# Reshaping a minibinder against a transporter

The starting design was a 69-residue minibinder with four helices and a C-terminal tail, set against the strands and loops of a transporter (possibly just one domain of it).

Target sequence: MKKPNQFYIYAIVLISIFLQTQNSVAQGCVAIKGNATSCMMIHPDSTNVAAWQLATSGRYFRSFRHFSGTEENKQRLIQKTEVINYSSVFNLSLTRTLNNRWSIMIDIPVANNVRSSLYEHGLVNGTYIKKERHSTSSFGIGDIRFAAYRWLLDPTKSTKANMQLGLGLKLPTGDYNYKDYWYNVGPNGTKELRPVDQSIQLGDGGTGITFELNTFYNFIENFGVYGNFYYLINPREQNGTRTYRETLSPNLANEALMSVPDQYMFRAGFNYSFLHIKGLSLTAGTRLEGIPVYDLIGGNGDFRRPGYIWSIEPAVNYDYKKVTVFASVPFAVARNRTQSVTDKENSIIRGTHVQGDAAFADYTLNLGVSTRF

Starting binder: MSEKQLKFLLFIILSDEADDEVRKLLGTSEEDDEELVKDDDGKREYYYERNQNFFQNFLSSGGGHLQKF

Backbone model:
Amino acid sequence: MKKPNQFYIYAIVLISIFLQTQNSVAQGCVAIKGNATSCMMIHPDSTNVAAWQLATSGRYFRSFRHFSGTEENKQRLIQKTEVINYSSVFNLSLTRTLNNRWSIMIDIPVANNVRSSLYEHGLVNGTYIKKERHSTSSFGIGDIRFAAYRWLLDPTKSTKANMQLGLGLKLPTGDYNYKDYWYNVGPNGTKELRPVDQSIQLGDGGTGITFELNTFYNFIENFGVYGNFYYLINPREQNGTRTYRETLSPNLANEALMSVPDQYMFRAGFNYSFLHIKGLSLTAGTRLEGIPVYDLIGGNGDFRRPGYIWSIEPAVNYDYKKVTVFASVPFAVARNRTQSVTDKENSIIRGTHVQGDAAFADYTLNLGVSTRF
Amino acid sequence: MSEKQLKFLLFIILSDEADDEVRKLLGTSEEDDEELVKDDDGKREYYYERNQNFFQNFLSSGGGHLQKF
């Protein structure tokens, strides 16, 4: 158990929970009906909108099922040769509502990752000299994100349907050259300090542009649909971090450096709010998340593990006063490790189909608490 | 994208004067909003806060650290 590495996660979660319970009664210019006593925003005649929202959340998954395309390689599980990633991410998010339509946000992620592998340890000059399962890990602050959001209709009046657009920046504040000991990879089978796999780096090394779209439509008082879209544009092609391979054959020269890929997410589903249990709502939806083969802006698909996960995503949300608690559990129903550009190049060189694999999770756990003030 | 398309997109995205066009896009009217909060026992405030909190919470937790491979 890596107790020292996990201490900061527990402390941050505890501090965030404590901060959520310290709702301030002293307010700036916020809605009159809220906690503010006399300050009117320049335009609202009936708002009691809190000016600030502090949100904390955790996301956990364990990826272990290997897919190439849509086909699982079950021999990895039978033979105990699977890569297992354990990922825990804590997000601290602060949002400032500027007026009825505009808000700005900062998001600070803290990640704790562990990657257990058989084949990453004991590889010397292309030959396995020892087959022992070992882990590498990473812990720290990830890539910080800022965003500005605008509601297309006034949300204090437009309760039936609305649309929110977001535009932001992701900063390369996360360590993208994080290192840990790799076992049996040095001369005479010694351990060496090497960059951890790209799947557990704390950041991607790029400054990115984020785009978000959020929309809802309420059919009736307590039932409606929602949709969310997120896209991260990373113009940077490669971040300069070497992959763990000491020696690359000519067929793998294009996989020497870690790339900075785009990311996307789409959610849609139904929301049901209990009329007689005020504040409680349930969602049943779908979630698509992935890494594209090609970037929208930037390189032409340098080394990466592209793919996507379709999930069914049940969720619950409970609002009480200025506090919200939420949880969701996307369950994967389709997983696809797509053929990368480097896979396609290597297929041409070898004259056969080349497509790598990747470890996927069965589900993801998401929990969070927010407070407005 | 043509100049006309860009101007219209910016009008939709940034202008408070585009509400009629946005309502056409979404298929709603002010009457629909009023019907949803008809008995006005705090429902308008409730819907505002629910819609804000729900999407803000999930957006913040989803960005930046999606499942990696």
């Amino acid at each position: 158990m890596k107790k020292p590495n996990q201490f900061y996660i527990y402390a941050i979660v505890l501090i965030s929970i404590f901060l959520q319970t310290q709702n301030s009664v002293a307010q700036g210019c916020v809605a009159i009906k809220g906690n503010a006593t006399s300050c009117m925003m320049i335009h609202p005649d009936s708002t009691n909108v809190a000016a600030w929202q502090l949100a904390t959340s955790g996301r956990y998954f364990r990826s272990f099922r290997h897919f190439s395309g849509t086909e699982e390689n079950k021999q990895r599980l039978i033979q105990k040769t699977e890569v297992i990633n354990y990922s825990s991410v804590f997000n601290l998010s602060l949002t400032r509502t500027l007026n009825n339509r505009w808000s700005i946000m900062i998001d600070i992620p803290v990640a704790n990752n562990v990657r257990s592998s058989l084949y990453e340890h004991g590889l010397v000059n292309g030959t396995y000299i020892k087959k022992e399962r070992h882990s590498t890990s990473s812990f720290g602050i990830g890539d910080i994100r800022f965003a500005a959001y605008r509601w297309l209709l006034d949300p204090t009046k437009s309760t039936k349907a609305n649309m929110q657009l977001g535009l932001g920046l992701k900063l390369p504040t996360g360590d993208y050259n994080y290192k840990d000991y790799w076992y049996n990879v040095g001369p005479n089978g010694t351990k060496e300090l090497r960059p951890v796999d790209q799947s557990i780096q704390l950041g991607d090394g790029g400054t990115g542009i984020t785009f978000e779209l959020n929309t809802f439509y309420n059919f009736i008082e307590n039932f409606g649909v929602y949709g969310n879209f997120y896209y991260l544009i990373n113009p940077r092609e490669q971040n300069g971090t070497r992959t763990y391979r000491e020696t690359l054959s000519p067929n793998l020269a294009n996989e020497a450096l870690m790339s900075v890929p785009d990311q996307y997410m789409f959610r849609a589903g139904f929301n049901y709010s209990f009329l007689h249990i005020k504040g409680l709502s349930l969602t049943a939806g779908t979630r698509l998340e992935g890494i594209p083969v090609y970037d929208l802006i930037g390189g032409n698909g340098d080394f990466r593990r592209p793919g996507y996960i379709w999930s069914i995503e049940p969720a619950v949300n409970y609002d009480y006063k200025k506090v919200t608690v939420f949880a969701s559990v996307p369950f994967a129903v389709a997983r696809n490790r797509t053929q990368s550009v480097t896979d396609k190049e290597n297929s041409i060189i070898r004259g056969t189909h080349v497509q790598g694999d990747a470890a996927f999770a069965d589900y993801t756990l998401n929990l969070g608490v927010s407070t407005r003030f | 994208m043509s100049e006309k398309q860009l101007k219209f997109l910016l009008f939709i995205i940034l202008s408070d004067e585009a509400d009629d066009e946005v309502r056409k896009l979404l298929g709603t009217s002010e009457e629909d909003d009023e019907e949803l909060v008809k008995d006005d026992d705090g429902k308008r405030e409730y819907y505002y806060e629910r819609n804000q909190n729900f999407f803000q919470n999930f957006l913040s937790s989803g960005g930046g650290h999606l499942q990696k491979f």

All structures and binding effects described here were predicted by computation, and none was measured experimentally.

Helices 1 and 2 lay against target Trp102, Leu152 and Leu153, with binder aspartates reaching target Arg101 and Arg150. Helix 3 followed the target loop around Lys160, while the long helix 4 ran past target Glu221 and across the strands bearing Phe216 and Tyr226. The tail ended with Phe69 among target Ile291, Ile309 and Phe360.

## 1. Asp19Pro/Phe69Met

The first candidate, Asp19Pro/Phe69Met, was expected to be a weaker binder than the starting design, which remained the current lead. Proline in helix 2 gave up the aspartate's salt bridge to target Arg101. At the tail's tip, methionine left the phenylalanine's hydrophobic pocket for target Asp197, Thr243, Phe303 and Arg305, and the binder shifted. Either loss could have been responsible.

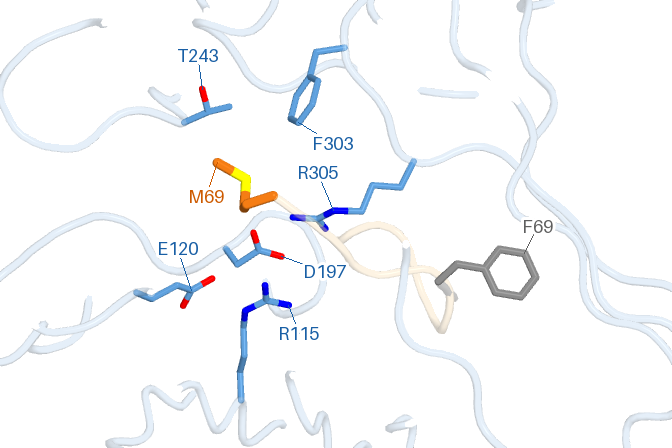
Phe69Met near target Asp197, Thr243, Phe303 and Arg305, with the old binder overlaid on the new pose (old side chain gray, new one orange, target residues blue). Only one of the repeated predictions is pictured each time, with dashes for its possible hydrogen bonds; some don't hold up in repeat predictions, and the text doesn't count them.

## 2. Val22Phe/Ser60Gly

Val22Phe/Ser60Gly was predicted to be severely damaging and was dropped. Val22 in helix 2 had rested on target Leu152 and Leu153, whereas Ser60 in helix 4 only grazed the target. The candidate could not be placed reliably, so there were no new contacts to interpret. Phenylalanine may have crowded the leucines, or glycine may have loosened the helix.

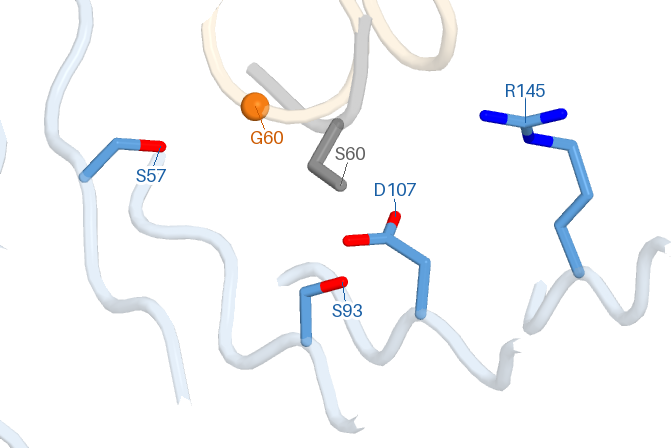
Ser60Gly with target Ser57, Ser93, Asp107 and Arg145.

## 3. Tyr48Ser/Phe55Met

The helix 4 pair Tyr48Ser/Phe55Met was expected to help, and this candidate became the current lead. Tyr48 had leaned on target Pro155 and Thr156; serine instead hydrogen-bonded to the Pro155 backbone. Met55 kept the phenylalanine's contacts with target Thr215 and Phe216 and added Trp151 and Asn214.

The binder also moved, bringing its Gln52 against target Pro155. A smaller residue beside the loop and a flexible one over the strands may have seated the helix better, though their effects could not be separated.

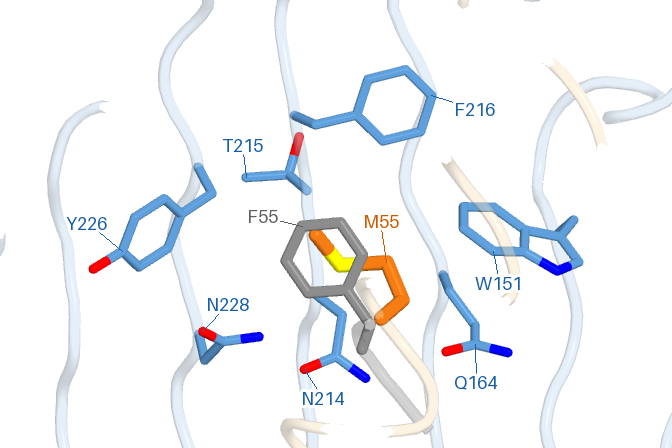
Phe55Met among target Trp151, Asn214, Thr215 and Phe216.

## 4. Leu66Gln

Leu66Gln was predicted to be tolerated, without benefit, and was not retained. This tail leucine had touched target Tyr230, Tyr264 and Met265. Glutamine hydrogen-bonded to the Tyr264 backbone and lay against target Glu289, suggesting a roughly even trade of hydrophobic for polar contact.

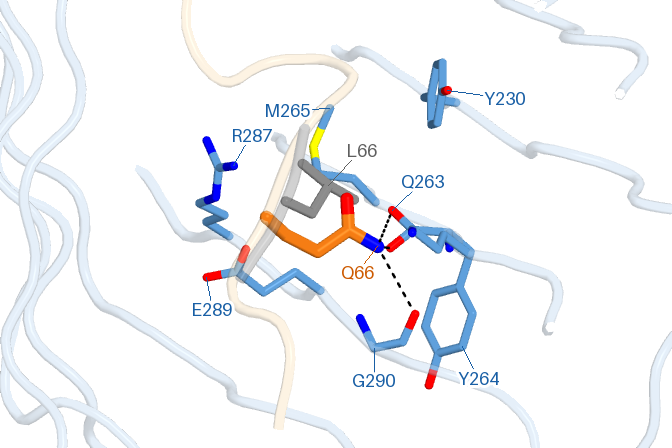
Leu66Gln beside target Tyr230, Tyr264, Met265 and Glu289.

## 5. Leu10Glu/Leu26Arg/Tyr47Leu

By the score, Leu10Glu/Leu26Arg/Tyr47Leu was far inferior, and the current lead stood. Leu10 in helix 1 had no lasting target contact, Leu26 in helix 2 had covered target Ala161, Asn162 and Met163, and Tyr47 in helix 4 had met target Thr159 and Glu221. No trustworthy complex emerged for the candidate. Replacing leucines with charged residues might have disturbed the interface or the binder's own fold, but no single mutation could be blamed.

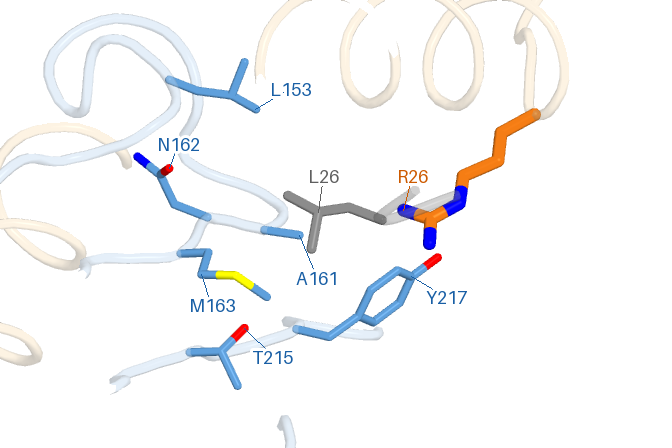
Leu26Arg near target Ala161, Asn162 and Met163, with the candidate overlaid on the earlier design's pose.

## 6. Asp16Glu

Asp16Glu was expected to make little difference and was set aside. From the loop after helix 1, aspartate had formed salt bridges with target Arg101 and Arg150; the longer glutamate merely touched Arg101. Meanwhile, binder Asn57 switched its hydrogen bond from target Asn317 to Ser370. Perhaps the bridges contributed little, or changes elsewhere compensated.

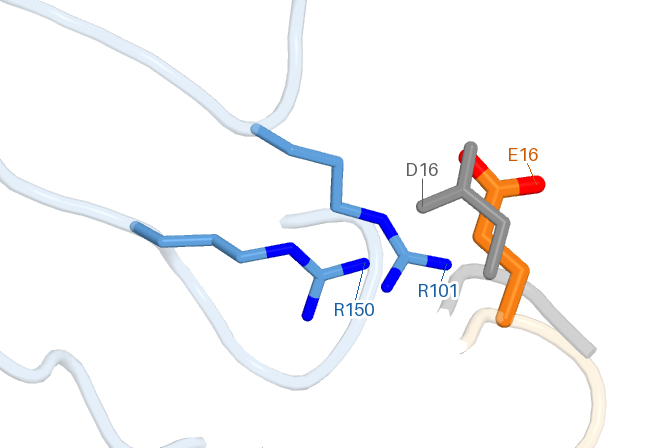
Asp16Glu with target Arg101 and Arg150.

## 7. Phe11Tyr/Glu17Ser/Thr28Val

Phe11Tyr/Glu17Ser/Thr28Val was predicted to be advantageous, and all three mutations entered the current lead. Binder positions 11 and 17 had no persistent target contact before or after. In the loop following helix 2, Val28 kept the threonine's contact with target Tyr217 and added Lys160 and Ala161. Exchanging a hydroxyl for a methyl plausibly suited the alanine and the lysine's aliphatic stem, although the other mutations may have acted indirectly.

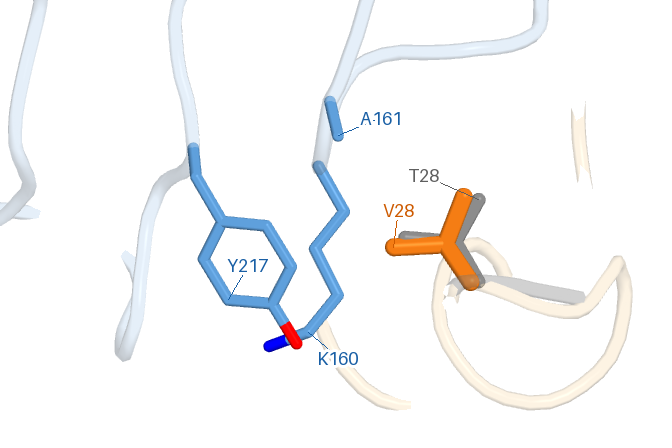
Thr28Val beside target Lys160, Ala161 and Tyr217.

## 8. Asn51Lys/His65Asn

Asn51Lys/His65Asn was expected to hurt badly and was discarded. Asn51 in helix 4 had hydrogen-bonded to target Asn218 and the Thr159 backbone, whereas lysine scarcely engaged the target. In the tail, Asn65 kept a backbone hydrogen bond to target Arg59 but lost the histidine's bonds to Asn91 and Asp107. The binder shifted as well. Both sites probably depended on polar groups held at a particular reach.

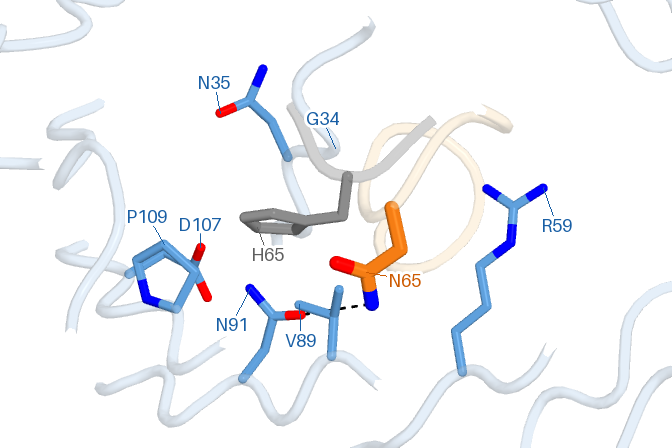
His65Asn among target Arg59, Val89, Asn91 and Asp107.

## 9. Leu14Ala

Leu14Ala was about level with the current lead by the score and was not adopted. Shortening this helix 1 side chain removed its contact with target Trp102. The backbone hydrogen bond to target Arg150 passed to neighbouring binder Ser15, which may have cushioned the loss.

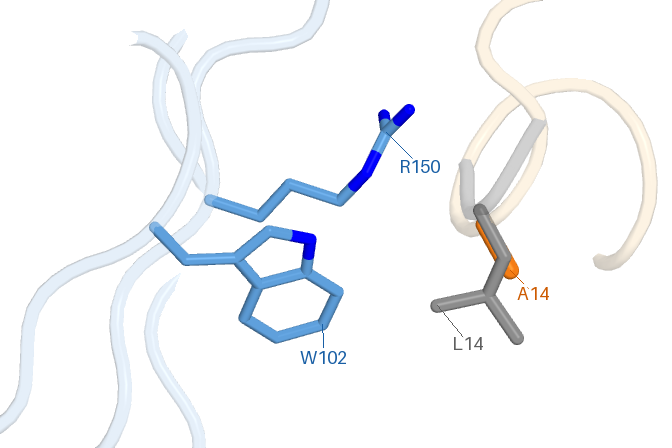
Leu14Ala with target Trp102 and Arg150.

## 10. Asp33Gln/His65Asn

With Asp33Gln/His65Asn, the design was expected to be a much weaker binder, so the current lead stayed. Asp33 in helix 3 had hydrogen-bonded to the backbone of target Thr159 and Lys160, a job well suited to a short carboxylate. Glutamine bonded to target Ser158 instead.

Asn65 again lacked the bonds to target Asn91 and Asp107, and binder Lys43 lost its salt bridge to target Glu221. The repeated setback cast suspicion on His65Asn, without isolating it.

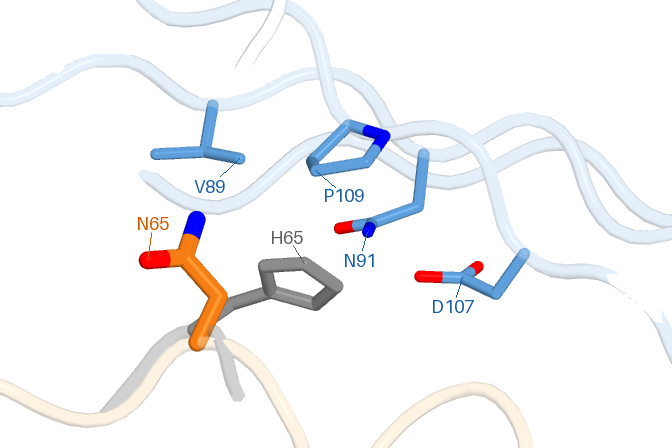
His65Asn with target Val89, Asn91, Asp107 and Pro109.

## 11. Tyr47Leu

On its own, Tyr47Leu was superior by the score and was carried into the current lead. Leucine still lay against target Thr159 and Glu221, despite losing the tyrosine's hydrogen bond to Glu221. Along helix 4, Arg50 gained a hydrogen bond to target Ser273, and Gln56 to target Gln53, so the smaller side chain may have let the helix settle. In hindsight, this pointed to the charged mutations in candidate 5, although the background sequence had since changed.

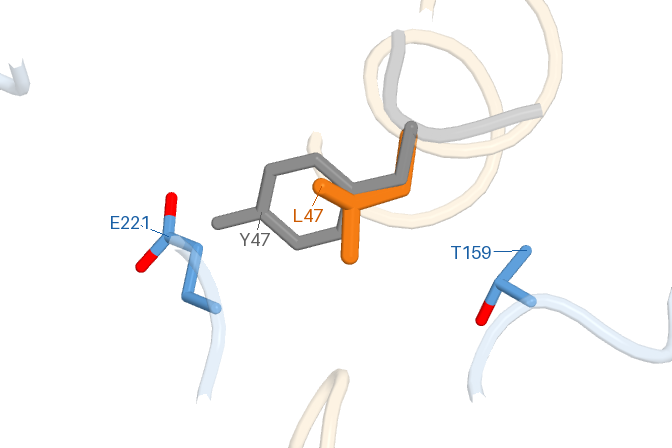
Tyr47Leu beside target Thr159 and Glu221.

## 12. Asp33Thr/Gln56His

Asp33Thr/Gln56His was predicted to be highly damaging, and neither mutation was kept. Thr33 lost the aspartate's hold on the target loop, while His56 gave up the glutamine's hydrogen bonds to target Gln53. Helix 1 also lost contacts with target Trp102, Arg150 and Leu165, suggesting that the disturbance spread well beyond the mutated sites.

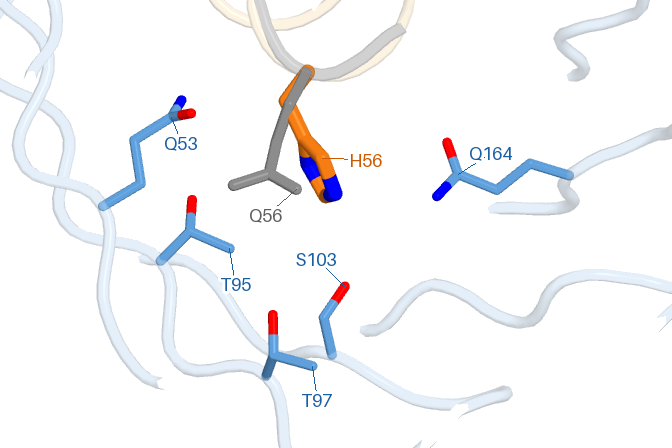
Gln56His near target Gln53, Thr95, Ser103 and Gln164.

## 13. Asn53Ser/Leu59Val

Asn53Ser/Leu59Val, both in helix 4, was expected to be neutral and left the current lead in place. Serine traded the asparagine's hydrogen bond to target Arg372 for bonds to Asp319 and Thr324. Valine left the leucine's site on target Asn214, Tyr226 and Asn228 for Met105 and Tyr149. The strands apparently offered comparable alternative partners.

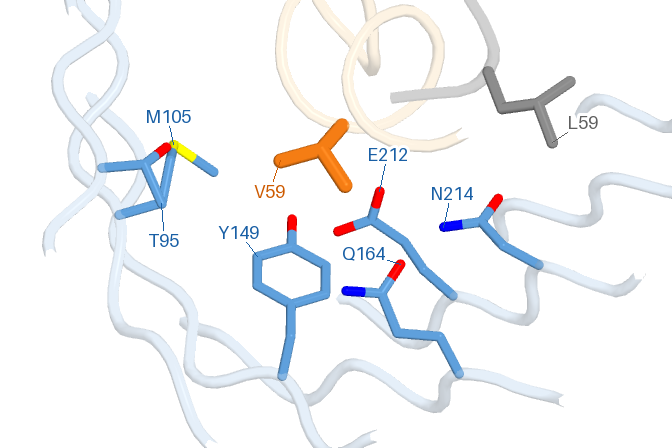
Leu59Val near target Met105, Tyr149 and Asn214, with the old binder overlaid on the new pose.

## The final design

Candidate 11 was the best overall, with a confidently predicted interface, and was far superior to the starting design by the score. It carried Phe11Tyr/Glu17Ser/Thr28Val/Tyr47Leu/Tyr48Ser/Phe55Met.

Final binder: MSEKQLKFLLYIILSDSADDEVRKLLGVSEEDDEELVKDDDGKREYLSERNQNFMQNFLSSGGGHLQKF

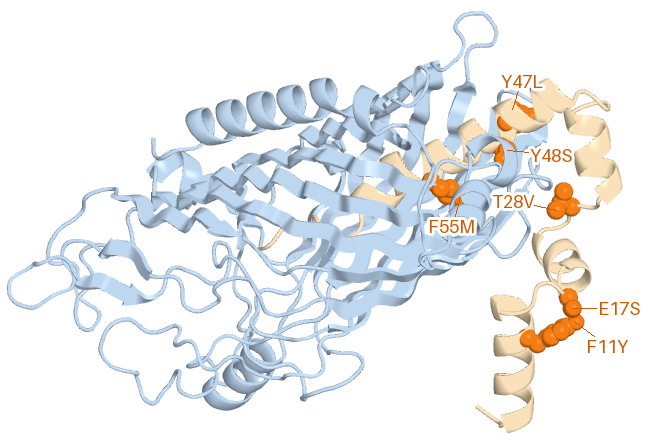
The final complex, with the target pale blue, the binder pale orange and side chains that differ from the start as orange spheres.

## What this target wants from a binder

The predictions favored a helix 4 spread across the target's strands through hydrophobic Phe54, Met55 and Phe58, with smaller residues replacing the tyrosines beside the loops. Leu47 had the only isolated benefit; Ser48 and Met55 were favored as a pair. Aliphatic Val22, Leu26 and Val28 covered the target surface from Leu152 to Met163, and aromatic Phe69 filled the pocket by target Phe360.

The favored designs also kept particular polar partners: binder Asp33 and Asn51 on the target backbone around Thr159, Gln56 at target Gln53, and His65 at target Asn91. Every candidate that altered one of these fared much worse, though always with another mutation present. Binder positions 14, 16, 53, 59 and 66 accepted the substitutions tried, without gain. On evidence from combined mutations, the predictions argued against proline at 19 or methionine at 69, bulk at 22 or glycine at 60, and charge at 10 or 26.